Engineer: The site on this inorganic pyrophosphatase mixes aromatic rings and methionines with acidic and basic side chains, so an antibody Fv has to cover greasy surface without stranding a charge.

The target is MEEREAFWKAIEKLVRASNIVIDRPKGTAHPRFPDFIYKIDYGYLENTSSMDQGGIDVWVGTDSRKQIDAIMCIVDLMKRDSEIKILIGCTEEEKEIVCQTHNETEYMKGILIRR

The starting Fv is VH: DVQLQESGPSLVKPSQTLSLTCSVTGDSISKNGWSWIRKFPGNRLEYMGYVVNFEDISYNPSLKSRISITRDTSKNQYYLDLNSVTTEDTATYYCANAWLEYWGQGTLVTVSA VL: DIVLTQSPATLSVTPGNSVSLSCRASQSVLNLLHWYQQKSHESPRLLIKAASERFSGIPSRFSGSGSGTDFTLSINSVETEDFGMYFCQQQLTGNPTFGGGTKLEIK

In silico complex, binder last:
């Protein structure tokens, strides 16, 4: 269990040392998927790397404490890749929404891991 | 059973946008991924692209910025827009699921002045 | 793009005989190679998925084999309903491609 806490401390250090860019604000539609409305602020950590040159993705919730206490681990069968997304300040309701969003189709599945 | 049906114009003028609709019955389009494929005269098949969800859209590089695949979950339909068509875009257009297991009947679109 | 080369372009066969159709990929596609049949005025029909897995409802006379770059579709005891076009298709990632097809015709 000490390895688990070390992992969460590393995630915190990464997030705290990064600029969070919200490029998909809550209530806005996806530019290529207009029937998808973001229910939670979505963005990335500036100057980080994830799959396909984008920054590490983040979901930023409405909890004012902005705790870093969950991640999504995702497998994509069409792209044949996997990634993590960091949840920042998500309430339990928001965590459930994020989980559902990443499990809607048979082509993408994920698990929510809590701290 | 999932069923797919293409609809749209059979004749489009050069330089215009070709717009097709795929109507899906027997499943919700929000739970699946969806593709467009076309067959040219001479029996050559070309994969045009797919859409799965907000993060997973892919287009054939040869179509680059000319192609758009969108969906409307309230109508259980997804769409193809192909901009700036030429006579080279004359083909039979098919909709299918992302794994290409279930196909529509196809619709012939002729691009001609 | 991953190029799929099908051979022969045309295959003439007497019903009751067996045939093999070839598909060669320009680079490894693992086992992510699929076979389709298309008859005149019909949409493509999936026959074999993932190189060797017969799709639901496909007669057992159809079988597939191979991996990597070399793949074969076999039809035992060809029936008159089997004549038409056969295509291979790869779906390794983001830009699926089709082979040029083999026309199976009556001899």
């Amino acid at each position: 269990m000490e390895e688990r806490e070390a992992f969460w401390k590393a995630i915190e250090k990464l997030v705290r040392a990064s600029n969070i860019v919200i490029d998909r604000p809550k209530g806005t539609a996806h530019p290529r998927f207009p029937d998808f409305i973001y229910k939670i602020d979505y963005g990335y950590l500036e100057n980080t790397s994830s799959m396909d040159q984008g920054g590490i993705d983040v979901w930023v919730g409405t909890d004012s404490r902005k705790q870093i206490d969950a991640i999504m681990c995702i497998v994509d069968l069409m792209k044949r890749d996997s990634e993590i997304k960091i949840l920042i300040g998500c309430t339990e309701e928001e965590k459930e929404i994020v989980c559902q969003t990443h499990n809607e189709t048979e082509y993408m599945k994920g698990i929510l891991i809590r701290r | 059973d999932v069923q797919l049906q293409e609809s749209g114009p059979s004749l489009v003028k050069p330089s215009q946008t070709l717009s097709l609709t795929c109507s899906v019955t027997g499943d919700s389009i929000s739970k699946n991924g969806w593709s467009w494929i076309r067959k040219f005269p001479g029996n050559r098949l070309e994969y045009m692209g797919y859409v799965v969800n907000f993060e997973d859209i892919s287009y054939n590089p040869s179509l680059k910025s000319r192609i758009s695949i969108t969906r409307d979950t309230s109508k259980n339909q997804y769409y193809l827009d192909l901009n700036s068509v030429t006579t080279e875009d004359t083909a039979t257009y098919y909709c299918a699921n992302a794994w290409l297991e279930y196909w529509g009947q196809g619709t012939l679109v002729t691009v001609s002045a | 793009d991953i190029v799929l080369t099908q051979s022969p372009a045309t295959l003439s066969v007497t019903p009751g005989n067996s045939v093999s159709l070839s598909c060669r990929a320009s680079q490894s596609v693992l086992n992510l190679l699929h076979w389709y049949q298309q008859k005149s005025h019909e949409s493509p029909r999936l026959l074999i998925k993932a190189a060797s897995e017969r799709f639901s409802g496909i007669p057992s006379r159809f079988s597939g084999s191979g991996s990597g770059t070399d793949f074969t579709l076999s039809i035992n005891s060809v029936e008159t309903e089997d004549f038409g076009m056969y295509f291979c298709q790869q779906q390794l990632t983001g830009n699926p491609t089709f082979g040029g097809g083999t026309k199976l015709e009556i001899k």

Analyst: Every structure and binding outcome here is a prediction, with no measured affinity behind it. Numbering is sequential along each chain, with HC for heavy and LC for light.

At the start, HC F54 lies among target H30, F36, Y38, Y42 and W59. HC E55 pairs with target K85 but is near target D57 and E83, and HC D56 is near target D76. HC A98 and W99 cover target M78 and Y107.

Engineer: A colleague thinks the first trial, HC E55Y + HC A98L + LC L30V, binds more poorly than the start. Is that true?

Analyst: Yes, it is predicted to be far worse. Tyrosine removes the charge that paired with target K85, and leucine adds bulk where alanine met target M78 and Y107. The complex cannot be modelled reliably, so the new contacts and the culprit are unknown. The start remains the parent, the design each trial builds on and is compared with.

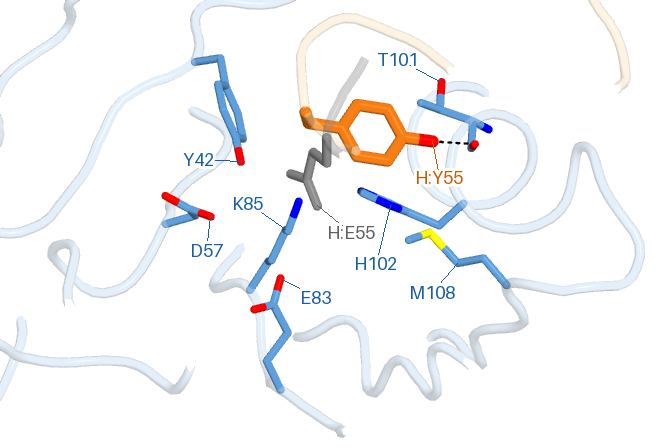
HC E55Y near target Y42, D57, E83 and K85, with old side chains gray, new ones orange and target residues blue. Throughout, dashed lines are the polar contacts of just the one model drawn; the text counts only contacts that most of the models share.

Engineer: Does HC S30R + LC L30N leave binding intact?

Analyst: Yes, and predicted binding improves. HC serine 30 only grazes target E104, whereas the long, positive arginine lies against it and forms a salt bridge. LC position 30 stays marginal to target R80, though LC L92 now rests against that residue. The salt bridge is the likeliest cause, and both swaps enter the parent.

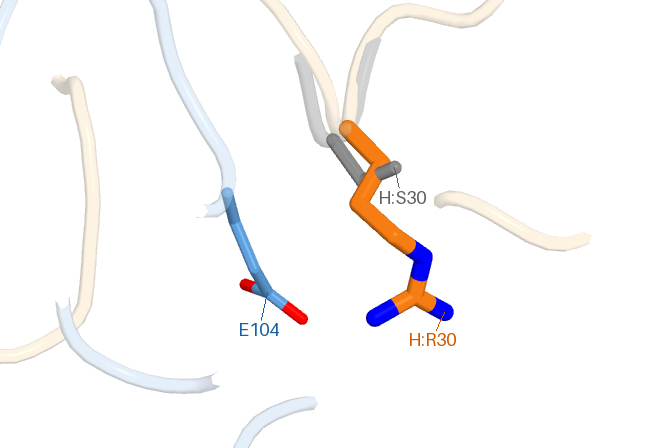
HC S30R beside target E104.

Engineer: Should HC F54L + HC E55W + LC L92V go into affinity maturation?

Analyst: Yes, it is predicted to boost binding. In CDR-H2, leucine 54 keeps target H30, F33 and F36, while tryptophan 55 takes over target Y42, W59 and H102 from the old phenylalanine and hydrogen-bonds to target T101. The salt bridge to target K85 goes, but so does an acid near other acids. LC V92 keeps a backbone hydrogen bond to target R80. I infer that the smaller residue makes room for the larger. This becomes the parent.

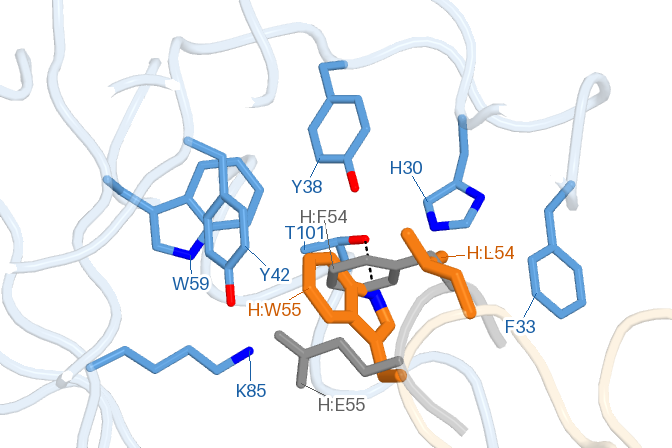
HC E55W and HC F54L among target H30, F33, Y42, W59 and T101.

Engineer: Does HC Y50F + HC N53L + HC D56V reduce affinity?

Analyst: Yes, predicted affinity falls sharply. Position 50 still meets target M78, leucine 53 reaches target E104, and valine 56 trades a likely repulsion with target D76 for contact with target M78 and M108. HC W55 loses its hydrogen bond to target T101. Greasy groups beside acids may be costly, but no single swap can be blamed.

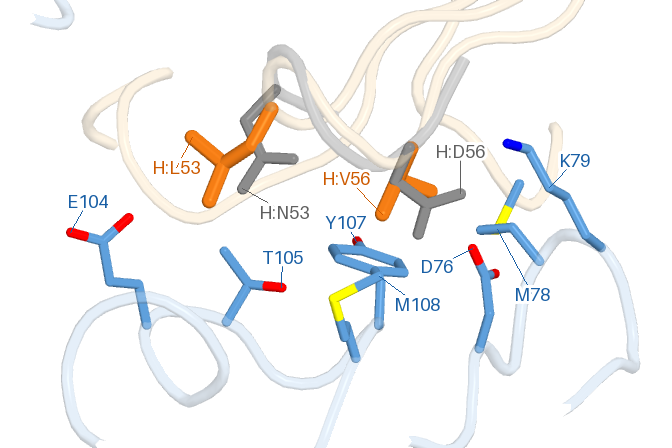
HC D56V and HC N53L near target D76, M78, E104 and M108.

Engineer: Can you tell me whether HC L54W + HC W99F damages the interface?

Analyst: Yes, modelled binding suffers badly. Tryptophan 54 adds target Y38 and a backbone hydrogen bond to target H30, but HC W55 loses target Y42 and W59, as if the neighbouring rings compete for space. In CDR-H3, phenylalanine 99 keeps target M78 and Y107 but loses L77.

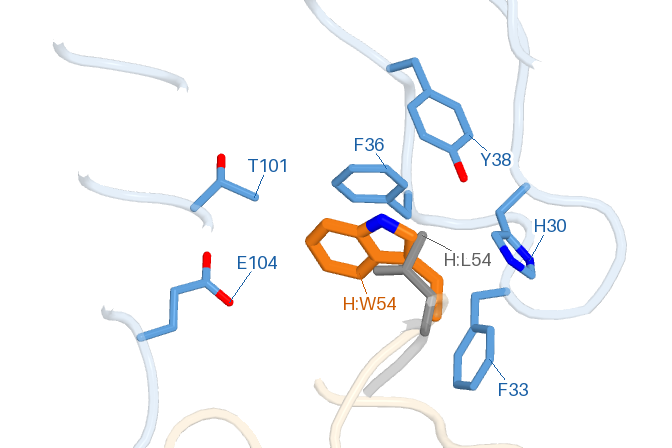
HC L54W among target H30, F33, F36 and Y38.

Engineer: My colleague expects HC Y50I + HC D56N + LC L32R to bind more poorly than the parent. Does it?

Analyst: No, predicted binding is comparable. Neutral asparagine 56 hydrogen-bonds to target D76, which aspartate probably repels, and isoleucine 50 keeps target M78. However, LC position 32 loses its contact with target R80, plausibly because arginine faces a like charge. Gains and losses may cancel, and the parent stays.

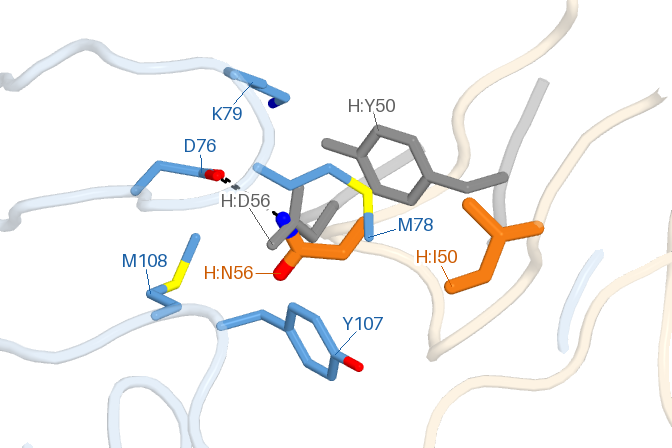
HC D56N and HC Y50I near target D76, M78 and Y107.

Engineer: Does HC W55E + HC A98V leave binding intact?

Analyst: No, it is predicted to impair binding greatly. Glutamate restores the salt bridge to target K85, but sits near target E83 and gives up target F36, W59, H102 and M108. Valine 98 touches the same residues as alanine. With leucine at 54, I suspect nothing is left to fill the aromatic pocket.

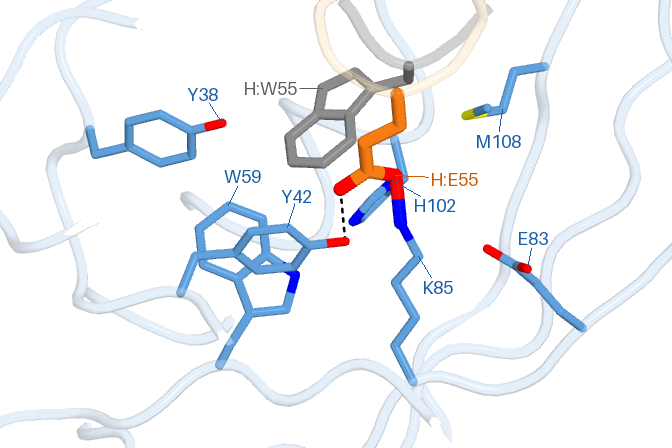
HC W55E among target Y42, W59, E83 and K85.

Engineer: Is HC I57T + HC Y59K worth taking into maturation?

Analyst: No, it severely undermines predicted binding. Position 57 exchanges a backbone hydrogen bond to target K79 for contact with target F33, and neither residue at 59 engages the target steadily. HC W55 loses target F36 and T101, so the loop may shift, but the contacts hardly explain so large a drop.

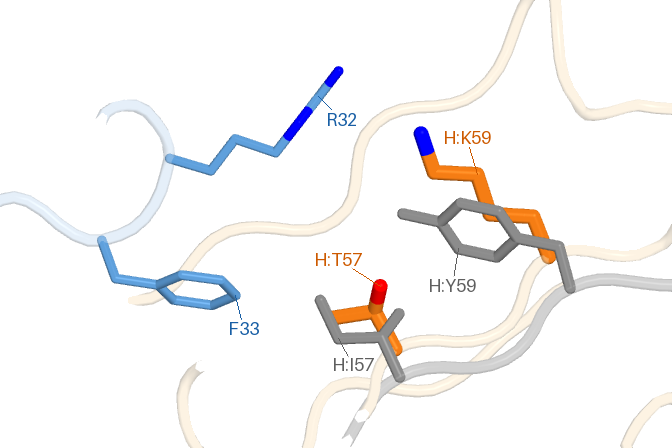
HC I57T and HC Y59K with target R32 and F33.

Engineer: Does HC W55E + HC W99R lower affinity?

Analyst: Yes, computed affinity drops steeply. Glutamate again pairs with target K85 while abandoning most of the pocket. Arginine 99 keeps target Y107 but loses L77 and M78, nonpolar residues that offer its charge no partner. Both swaps plausibly hurt.

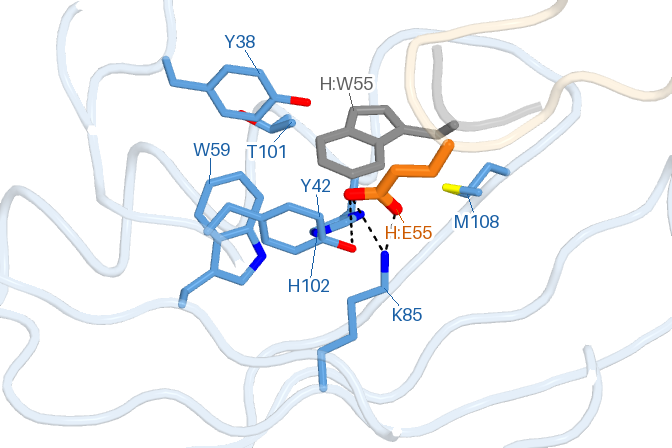
HC W55E near target Y42, W59, K85 and H102.

Engineer: Does HC D56S + HC W99F damage the interface?

Analyst: No, it is predicted to benefit binding. Serine replaces the like-charge encounter with a hydrogen bond to target D76, and phenylalanine here keeps target L77, M78 and Y107. HC W55 gives up its hydrogen bond to target T101 but gains bonds to target Y42 and K79. Both swaps join the parent. Since W99F is tolerated here, L54W looks the likelier problem in their earlier pairing.

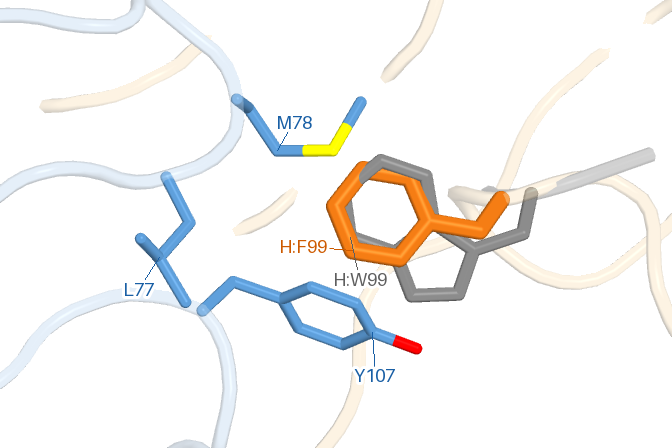
HC W99F against target L77, M78 and Y107.

Engineer: Is my colleague right that HC R30N + HC N53P + HC F99Y binds more poorly than this parent?

Analyst: Yes, by a wide margin in the predictions. Asparagine 30 loses arginine's salt bridge to target E104 and its hydrogen bond to the target D35 backbone. Tyrosine 99 loses target L77. Proline 53 gains contact with target F33 but may constrain the loop, as HC W55 lets go of target F36 and its bond to Y42.

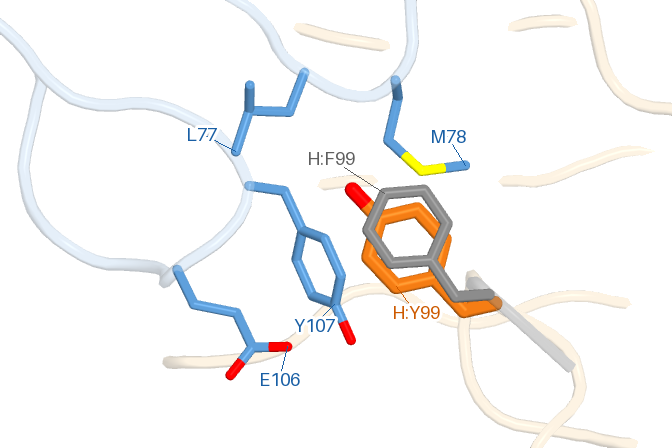
HC F99Y beside target L77, M78 and Y107.

Engineer: Does binding survive HC G33I + HC L54Q + HC S56D?

Analyst: No, modelled binding is heavily impaired. Isoleucine 33 settles against target M78 and Y107, while HC V52 loses target T105 and Y107, which suggests crowding. Glutamine 54 gains a hydrogen bond to the target's R24 but puts a polar group among rings. Aspartate 56 pairs with target K79, yet again faces target D76.

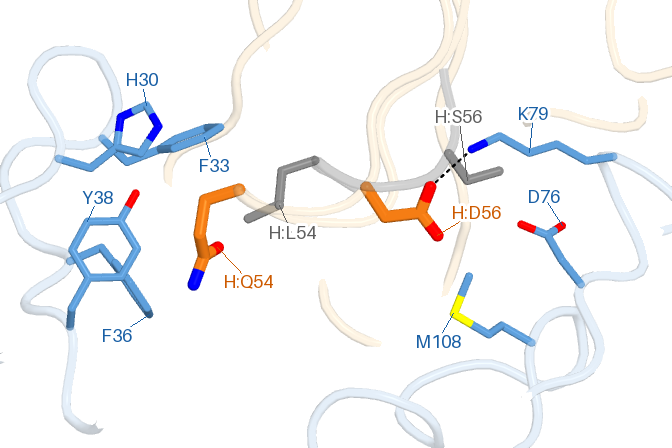
HC L54Q and HC S56D near target H30, F33, F36, D76 and K79.

Engineer: Should HC Y50M + LC V92N go into maturation?

Analyst: No, it is predicted to weaken binding. Methionine keeps the contact with target M78, but LC asparagine 92 loses the backbone hydrogen bond to target R80. That is the clearest loss, although the trial does not separate the swaps.

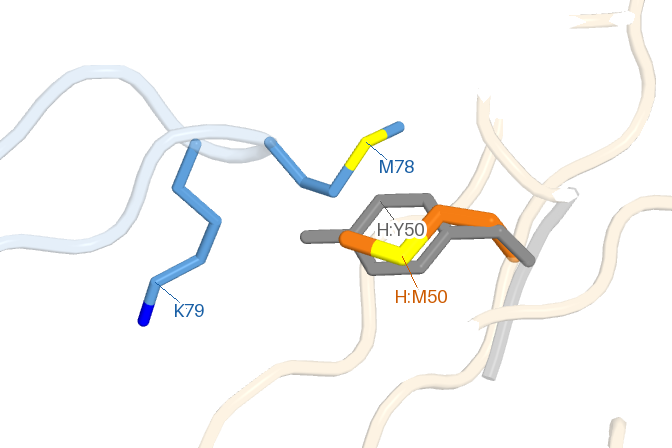
HC Y50M near target M78 and K79.

Engineer: Does HC G33R + HC N97W reduce affinity?

Analyst: Yes, expected affinity is much lower. Arginine 33 brings a charge against nonpolar target M78, and tryptophan 97 finds no lasting partner where asparagine brushed target Y107. HC V52 loses target Y107, as it did with isoleucine at 33, so that position may have little room.

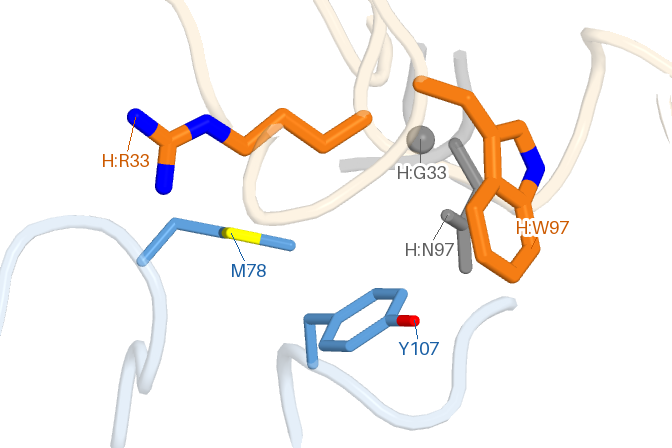
HC G33R and HC N97W near target M78 and Y107.

Engineer: Would HC R30T + HC L54P + HC W55E harm the interface?

Analyst: Yes, predicted binding suffers. Threonine cannot form the salt bridge to target E104, and glutamate again trades broad ring contact for target K85, with target D57 and E83 nearby. Proline keeps leucine's partners, and HC N32 gains a hydrogen bond to target Y107, which apparently does not compensate.

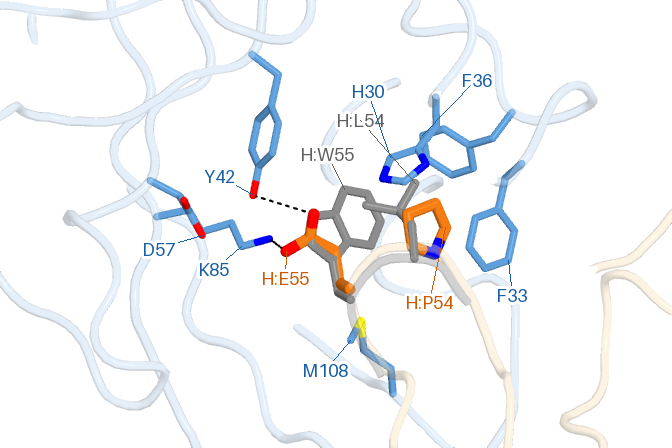
HC W55E and HC L54P among target H30, F33, F36, Y42 and K85.

Engineer: My colleague thinks HC S56L + HC N97V binds more poorly than the parent. Is that so?

Analyst: Yes, it is predicted to be worse. Leucine 56 reaches target M78, Y107 and M108 but cannot hydrogen-bond to target D76, and valine 97 makes no consistent contact. As with valine at 56, added nonpolar contact comes without a gain, perhaps because the target's acid is left unpartnered.

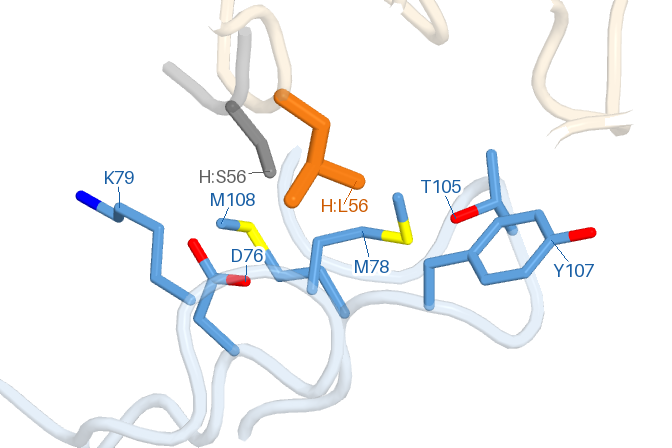
HC S56L near target D76, M78, Y107 and M108.

Engineer: Which design comes out best overall?

Analyst: The one carrying HC S30R + HC F54L + HC E55W + HC D56S + HC W99F + LC L30N + LC L92V. It is predicted to bind far better than the start, with a confidently modelled interface.

Its sequence is VH: DVQLQESGPSLVKPSQTLSLTCSVTGDSIRKNGWSWIRKFPGNRLEYMGYVVNLWSISYNPSLKSRISITRDTSKNQYYLDLNSVTTEDTATYYCANAFLEYWGQGTLVTVSA VL: DIVLTQSPATLSVTPGNSVSLSCRASQSVNNLLHWYQQKSHESPRLLIKAASERFSGIPSRFSGSGSGTDFTLSINSVETEDFGMYFCQQQVTGNPTFGGGTKLEIK

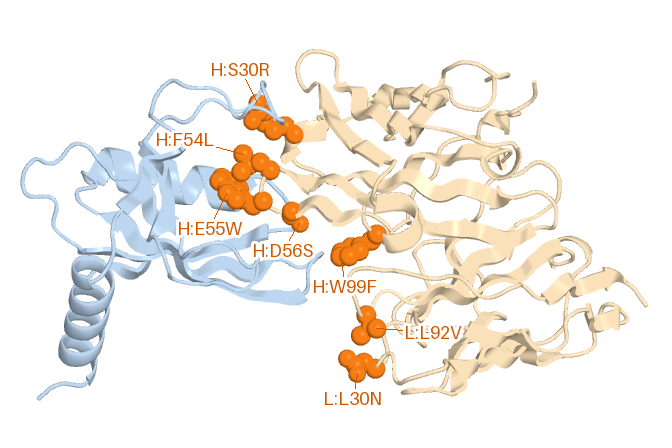
The whole final complex, with the target pale blue, the binder pale orange and side chains that differ from the start as orange spheres.

Engineer: So what does this target want from a binder?

Analyst: The predictions favor an interface centred on CDR-H2, though every swap comes with others, so individual roles are inferred. They favor tryptophan at HC 55 among target F36, Y42, W59 and H102, with a smaller leucine at HC 54. HC 56 suits a small, neutral hydrogen-bond donor for target D76, and HC 30 an arginine for target E104.

Target L77, M78 and Y107 suit phenylalanine or tryptophan at HC 99, with alanine kept at HC 98. At the edges, framework HC R71 and T73 hold target D35, while LC L32 and the LC V92 backbone meet target R80.

The predictions discourage acids at HC 55 and 56, adjacent tryptophans at HC 54 and 55, greasy residues at HC 56, bulk at HC 33 and charge against target M78. Added contacts tend not to pay when they disturb HC W55.